Designing a minibinder against an archaeal AAA domain protein

A methionine lies exposed on a helix of the target, an archaeal AAA domain-containing protein, its flexible, greasy side chain offering a surface for a binder to lean on. Valines share its helix, and charged residues and loops surround it. Our binder is a 64-residue minibinder with three helices. All structures and binding effects here are computed predictions, not measurements.

Target sequence: MFKRKIYDRMVSWKEEEKRSVLIIEGAGGVGKTSTVEEFGKNEYGSYIRIDLSKKSRSMEGMLLDCQSDPMGFVVRLQAMTGRKLIPYDGLVILDSIQEIQCARQAMHSIRSECHLDCIGVFSKTSRGMTLEKTQTCQGETVLEMLPMDFEEFLWARRDSPYALASKRKSWCIKGC

Starting binder: NNEEDDYYYEWNEKILSKILDMYEESGDEEFTLQLIKFFFADYDEESFKKLYEKVMKKRKEKKQ

Backbone model:
Amino acid sequence: MFKRKIYDRMVSWKEEEKRSVLIIEGAGGVGKTSTVEEFGKNEYGSYIRIDLSKKSRSMEGMLLDCQSDPMGFVVRLQAMTGRKLIPYDGLVILDSIQEIQCARQAMHSIRSECHLDCIGVFSKTSRGMTLEKTQTCQGETVLEMLPMDFEEFLWARRDSPYALASKRKSWCIKGC
Amino acid sequence: NNEEDDYYYEWNEKILSKILDMYEESGDEEFTLQLIKFFFADYDEESFKKLYEKVMKKRKEKKQ
């Protein structure tokens, strides 16, 4: 099993009672999707992940309608995936939210009306939308996921006890 | 708080009410029955009829 430092920040986010939407942003290939899906698997009674990069016309229509009918979206999502969500213990993951403009707003509607948590995964692109966190982001938490650092690399290899080796390397590398 | 407790107890009512909305919009009986089967397969007939009657009463009250 592989662990990333951002995972503990996601746990802290879930423990807050504020009901924010969580957005994980970062470059492609840094492990965002796998980390978020592992989080959903470990920390929730149920989760559904939808990959928006596959751009289904029906999914685009569902997301457009979600602002006025978030419960309808949740019903359709459960039926099409064959997975049920548990109120107050369910997670909706929208992966690649940069691909569909209304996806971010849909997450807010689901969170506010359906008592489900939402995580969006945003991949930075050379031409893509900048994830603006001040204008439409009230009720959002944005965490940036960076490429694996040395300590995380050690955890992935399982070469050393996490606390001992990580503390020494972090102090030498970061100058902390 | 009371709103979270009410929502929890009403989750299945909201699911069924939404399924009925979708039926009214589409007229698709076969799809509607598939949704009901998916969400409520574990209900016995008496429990489902009770839920259905409660939902229909609330829907009638909302319309007038």

That methionine is M71. At the start, the binder's first helix lays W11 against target M71, V74, P87, C114 and L116, while binder K18 forms a salt bridge with target D69. From the second helix, F38 and F39 cover the area around target Q78 and make backbone hydrogen bonds to target K84. Every change below is in the binder and is made on the best design so far.

We begin with Y7E and L35Y. In this variant, the binder's predicted hold on the target is stronger. Position 7, in the first helix, gives up target C114 and H115 but keeps Y88, and binder I15 leaves target M71. In the second helix, leucine 35 only grazed target A79, whereas tyrosine reaches V75, R76 and A79. That broader coverage plausibly outweighs the losses, though the changes come as a pair. Both are kept.

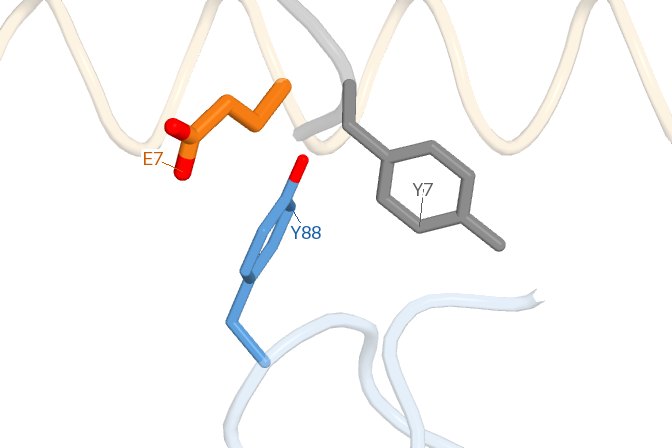
Y7E beside target Y88, with the old binder laid onto the new pose; in close-ups the old side chain is gray, the new one orange and the target blue. Only one of the repeated predictions is pictured each time, with dashes for its possible hydrogen bonds; a bond that most other predictions lack is treated as absent in the text.

The next step makes Y8V and M22L in the first helix. Affinity is estimated to be lower than that of the best design so far. Valine hardly reaches target P87, on which the tyrosine rested, while leucine still meets target R76. Binder W11 and I15 regain target C114 and M71, respectively, but losing a ring against proline may matter more. Neither change is kept.

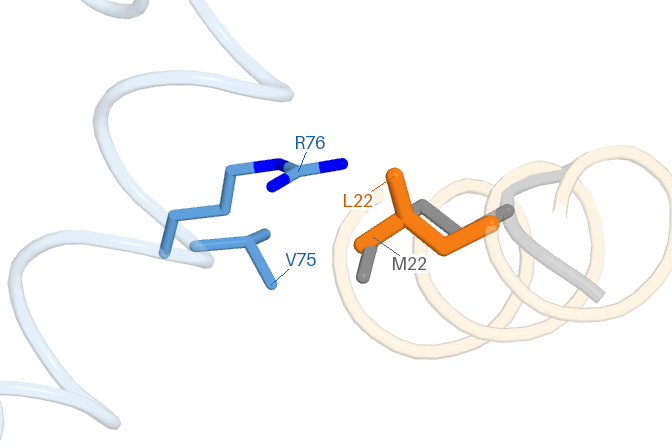
M22L with target V75 and R76.

Now take K14R, also in the first helix. Its modelled interface is likely better than that of the best design so far. The lysine was hydrogen bonding to target H115. Arginine instead lies against target M71 and bonds to the backbone of E113, suggesting that its length and flat, hydrogen-donating tip let it serve a greasy surface and a polar one together. This single change carries forward.

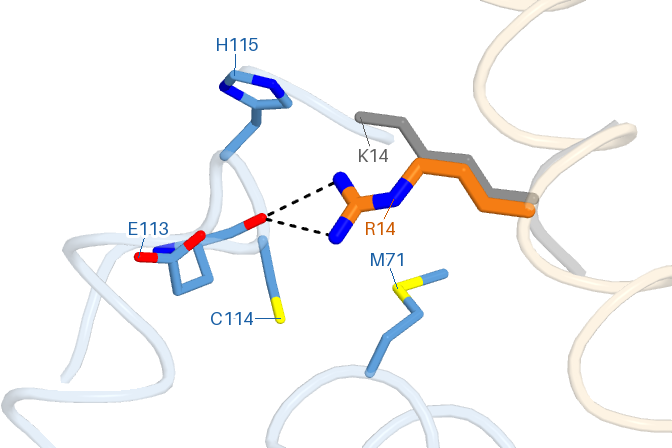
K14R with target M71, E113, C114 and H115.

With E24D and F40L, the predicted hold is weaker. Neither position steadily touches the target, before or after. Binder W11 gains a hydrogen bond to the backbone of target L85 and binder I15 loses target V75, so the effect may be indirect. We drop both.

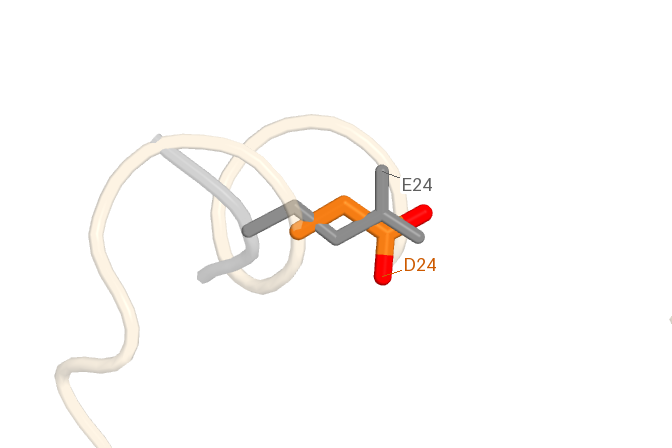
E24D, with no target residue close enough to be drawn.

The following step pairs Y8F with F39Y. Estimated affinity falls below that of the best design so far. Phenylalanine 8 still rests on target P87, but tyrosine 39 leaves V75 and Q78 and contacts only K84. Binder F38 loses target A79 and its bond to K84, and binder I15 moves from V75 to M71. Although binder Y35 gains hydrogen bonds to target V75 and Q78, the added hydroxyl at 39 seems to unsettle the packing. The pair is set aside.

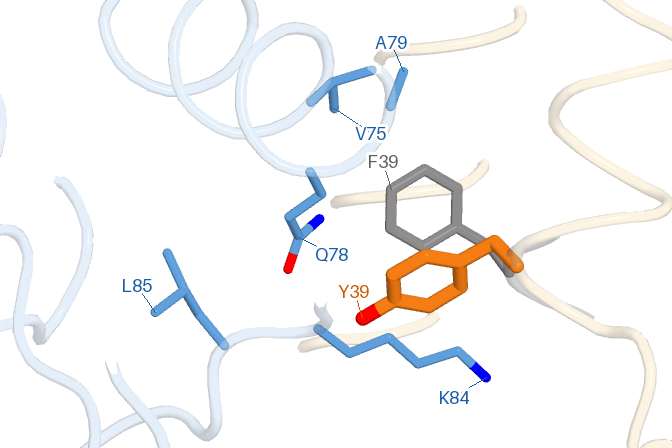
F39Y with target V75, Q78, A79, K84 and L85.

For E24D with D42E, the modelled interface is about as good as before. Both changes preserve a negative charge, in the first helix and a loop respectively, and neither residue has a lasting target contact. The best design so far stands.

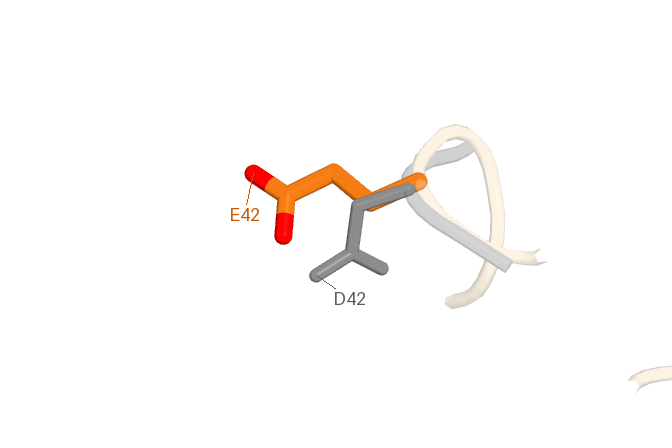
D42E, with no target residue near enough to show.

In the Y8F and M22S variant, the predicted hold is much weaker. Phenylalanine 8 keeps target P87 and adds I86, but the short, polar serine cannot replace methionine against target R76. An arginine's long stem is a useful packing surface, and uncovering it is the likelier cause. Both changes are discarded.

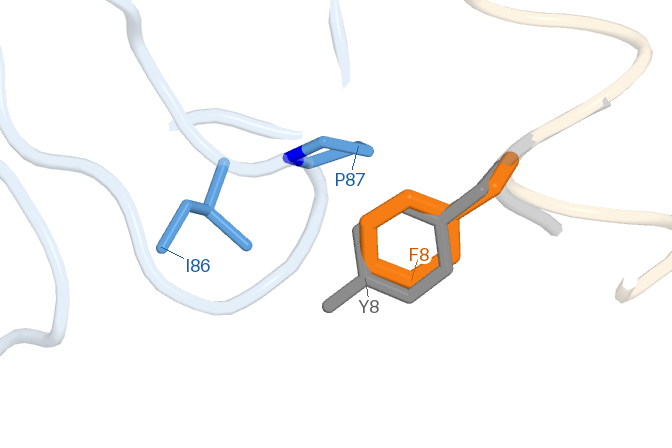
Y8F with target I86 and P87.

Next come E7Y and R14I. Affinity is estimated to be lower than that of the best design so far. Tyrosine 7 adds target P87 and H115 to its contact with Y88. Isoleucine 14 keeps target M71, but its hydrocarbon side chain cannot bond to the E113 backbone. The missing bond may explain the drop, though the tyrosine could contribute. Neither is retained.

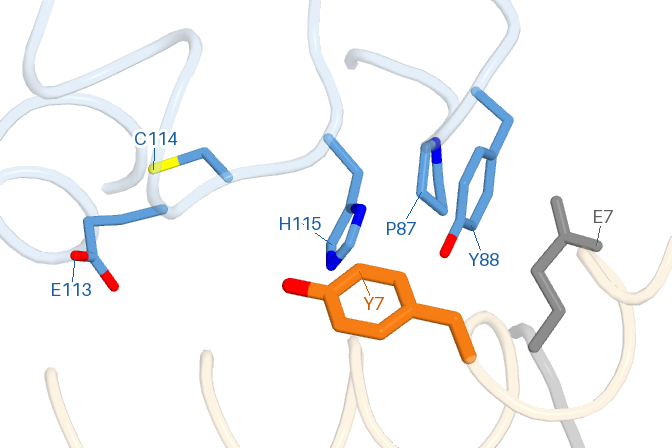
E7Y with target P87, Y88, E113, C114 and H115.

Consider K18F alone. Its modelled interface is far worse than that of the best design so far. Lysine ran along target M71, G72 and V75 and paired its charge with D69. Phenylalanine keeps G72 and V75 and adds R76, but loses M71 and the salt bridge, while binder M22 loses R76. This spot appears to need a slender chain with a positive tip, and the lysine stays.

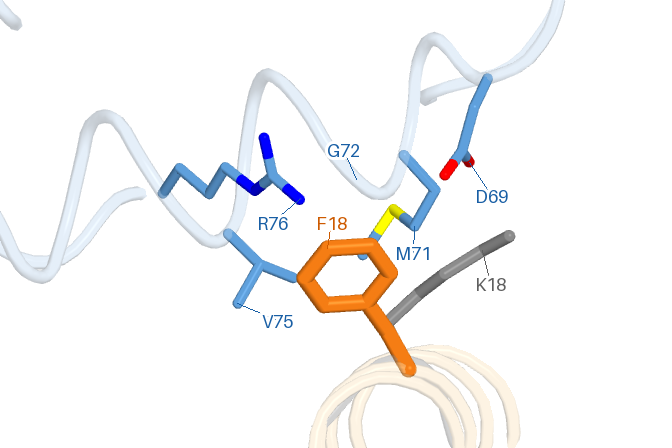
K18F with target D69, M71, G72, V75 and R76.

With S47Q, the predicted hold is essentially unchanged. The position lies in the third helix, where neither polar side chain engages the target. We keep serine.

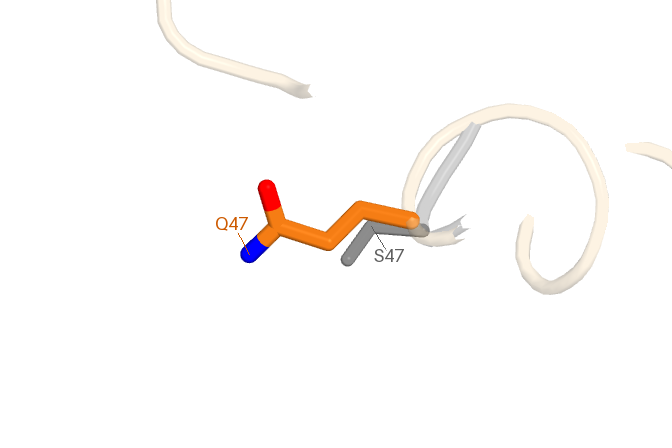
S47Q, with no target residue within drawing range.

The F39D variant's affinity is estimated to be far lower than that of the best design so far. Phenylalanine covered target V75 and Q78; with aspartate, the binder cannot be placed reliably on the target. A small charged group is presumably a poor partner for valine, and costly to bury. F39 remains.

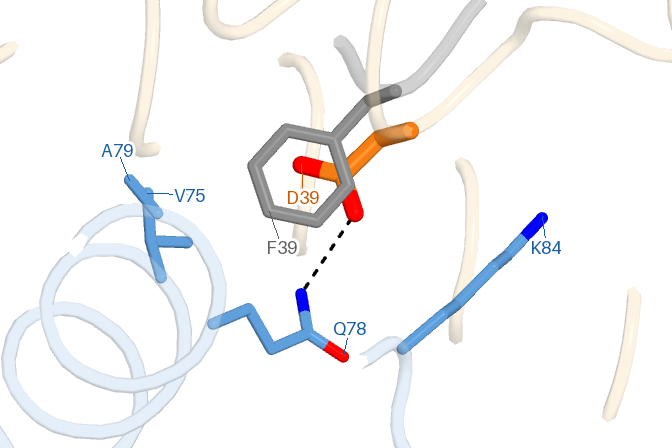
F39D with target V75, Q78, A79 and K84.

For E7R with I15M, the modelled interface is likely worse. Arginine 7 still meets target Y88, and methionine 15 adds M71 to V75. However, binder W11 trades target V74 and L116 for L85 and a bond to the C114 backbone, and binder F39 loses its bond to target K84. The longer neighbour may be nudging the tryptophan out of its seat. We take neither change.

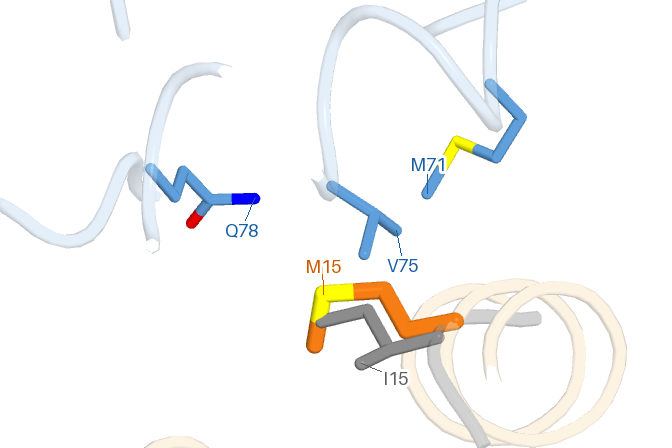
I15M with target M71, V75 and Q78.

In the Q34A and Y35L variant, the predicted hold is weaker. Position 34 makes no steady target contact in either form. Leucine 35 gives up target V75 and R76 and merely brushes A79. This mirrors the first step and supports, without isolating, the value of a large ring here. Both changes are dropped.

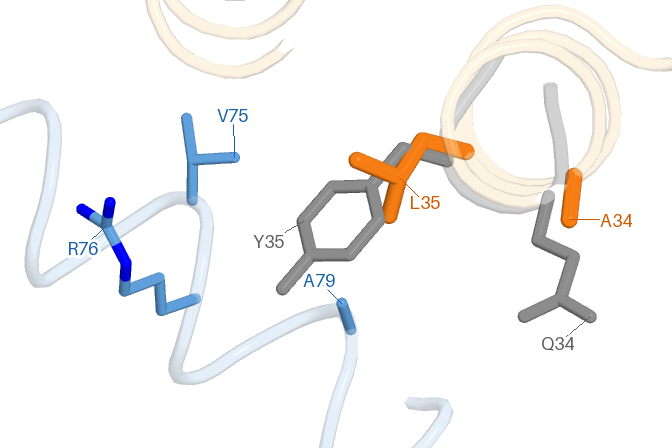
Y35L and Q34A with target V75, R76 and A79.

The Y8H variant's affinity is estimated to be close to that of the best design so far. Histidine rests on target P87 as tyrosine did, suggesting that a flat ring suffices and the tyrosine hydroxyl is dispensable. With nothing gained, Y8 stays.

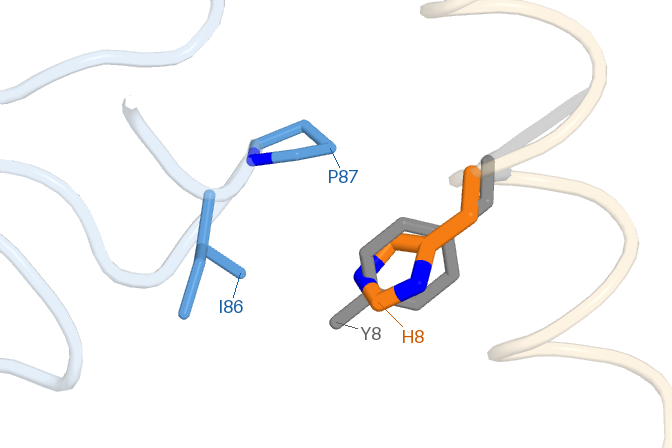
Y8H with target I86 and P87.

For R14E with F38M, the modelled interface is far worse, and no trustworthy pose emerges. Glutamate cannot donate arginine's hydrogen bond and would bring negative charge near target E113. Methionine removes the ring that spread from target Q78 and A79 onto the loop at G82 to K84. Either could be responsible, and neither is kept.

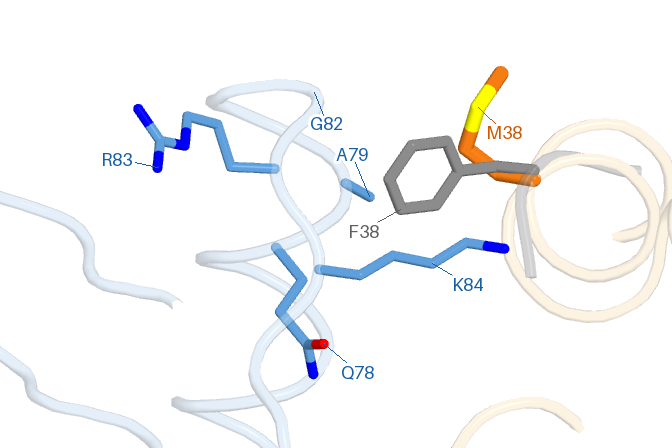
F38M with target Q78, A79, G82, R83 and K84, the variant laid onto the earlier design's pose.

With I15D and K18Y, the predicted hold is much weaker, and again the binder's placement is uncertain. Aspartate replaces a greasy contact to target V75 with a charge, while tyrosine removes the positive partner of target D69. The result agrees with K18F, though the two effects cannot be separated. We discard the pair.

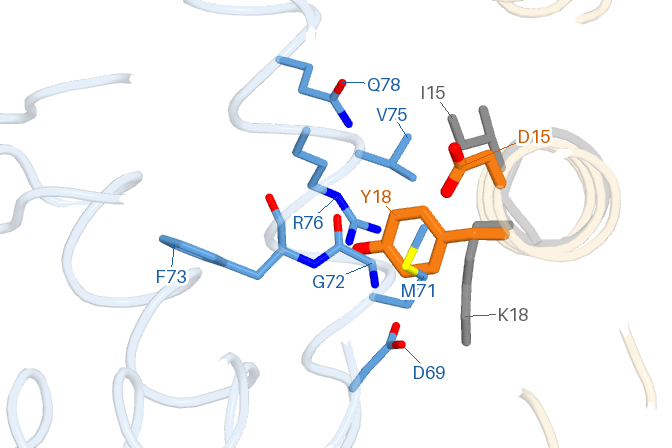
K18Y and I15D with target D69, M71, G72, V75 and R76, the variant laid onto the earlier design's pose.

The E13Q and K49E variant's affinity is estimated to be higher than that of the best design so far. These positions, in the first and third helices, have no steady target contact before or after, so the contacts do not explain the gain. Both changes carry forward.

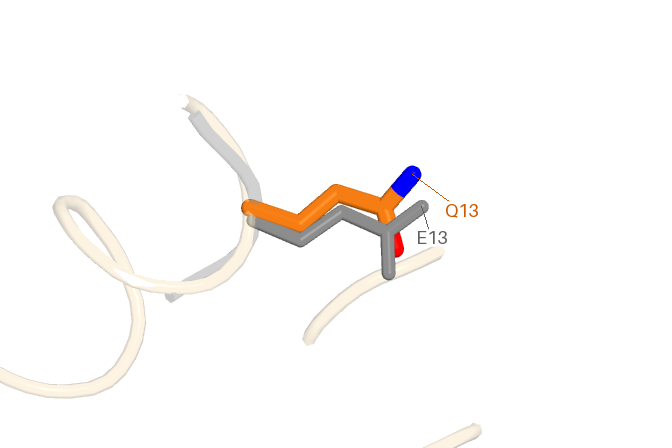
E13Q, with no target residue close enough to appear.

For N2R with A41P, the modelled interface is likely worse. Position 2 stays clear of the target, and proline 41 makes only a faint new contact with target K84. Proline may constrain the loop just after binder F38 and F39, but the contacts give no clear cause. Both are left behind.

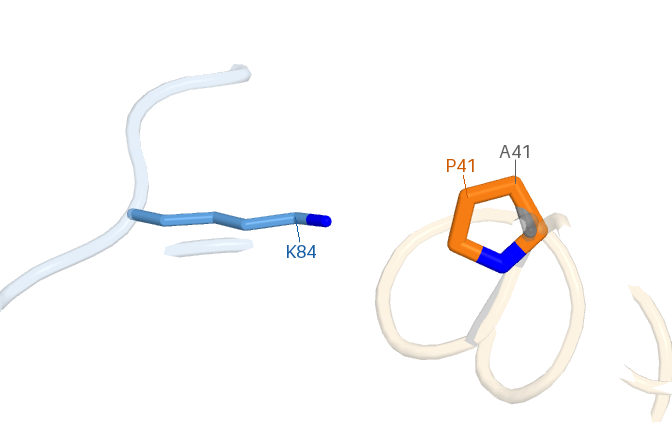
A41P with target K84.

With K62A, the predicted hold is about the same. Neither lysine nor alanine at this end of the third helix engages the target, and the change is not adopted.

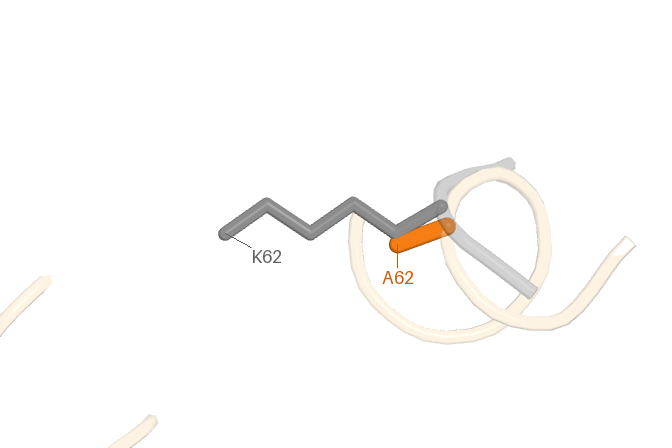
K62A, with no target residue nearby to draw.

The best design overall carries Y7E, E13Q, K14R, L35Y and K49E. It has a confidently modelled interface and is predicted to bind far better than the start.

Final binder: NNEEDDEYYEWNQRILSKILDMYEESGDEEFTLQYIKFFFADYDEESFEKLYEKVMKKRKEKKQ

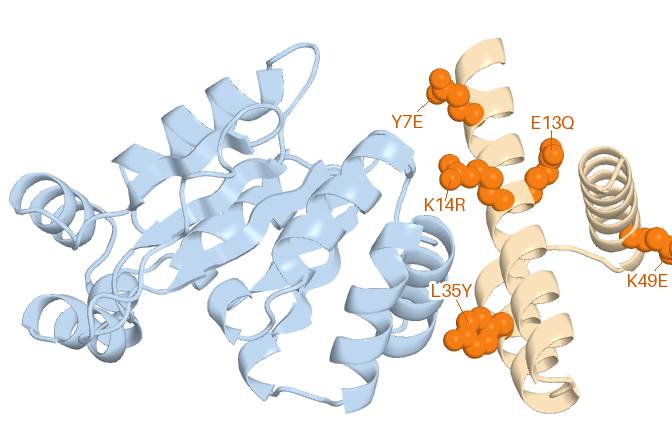
The whole final complex, with the target pale blue, the binder pale orange and the side chains that differ from the start as orange spheres.

What does this target want? The predictions favor covering its helix around M71 and V75 with large hydrophobic side chains. Binder W11, never itself varied, sits among target M71, V74, P87 and L116. I15, Y35 and F39 gather around target V75, M22 lies along R76, and F38 spans Q78 to K84, with F38 and F39 both bonding to K84 through the backbone. At the rim, the predictions favor long positive side chains, K18 for target D69 and R14 for the E113 backbone, and a ring at position 8 against target P87.

They disfavor an aromatic ring at 18 and aspartate at 39. From paired changes, they also caution against acids at 14 or 15, small residues at 22, leucine at 35, and tyrosine at 39 or methionine at 38. Added contacts alone are a poor guide, since several variants gain some and still lose predicted affinity.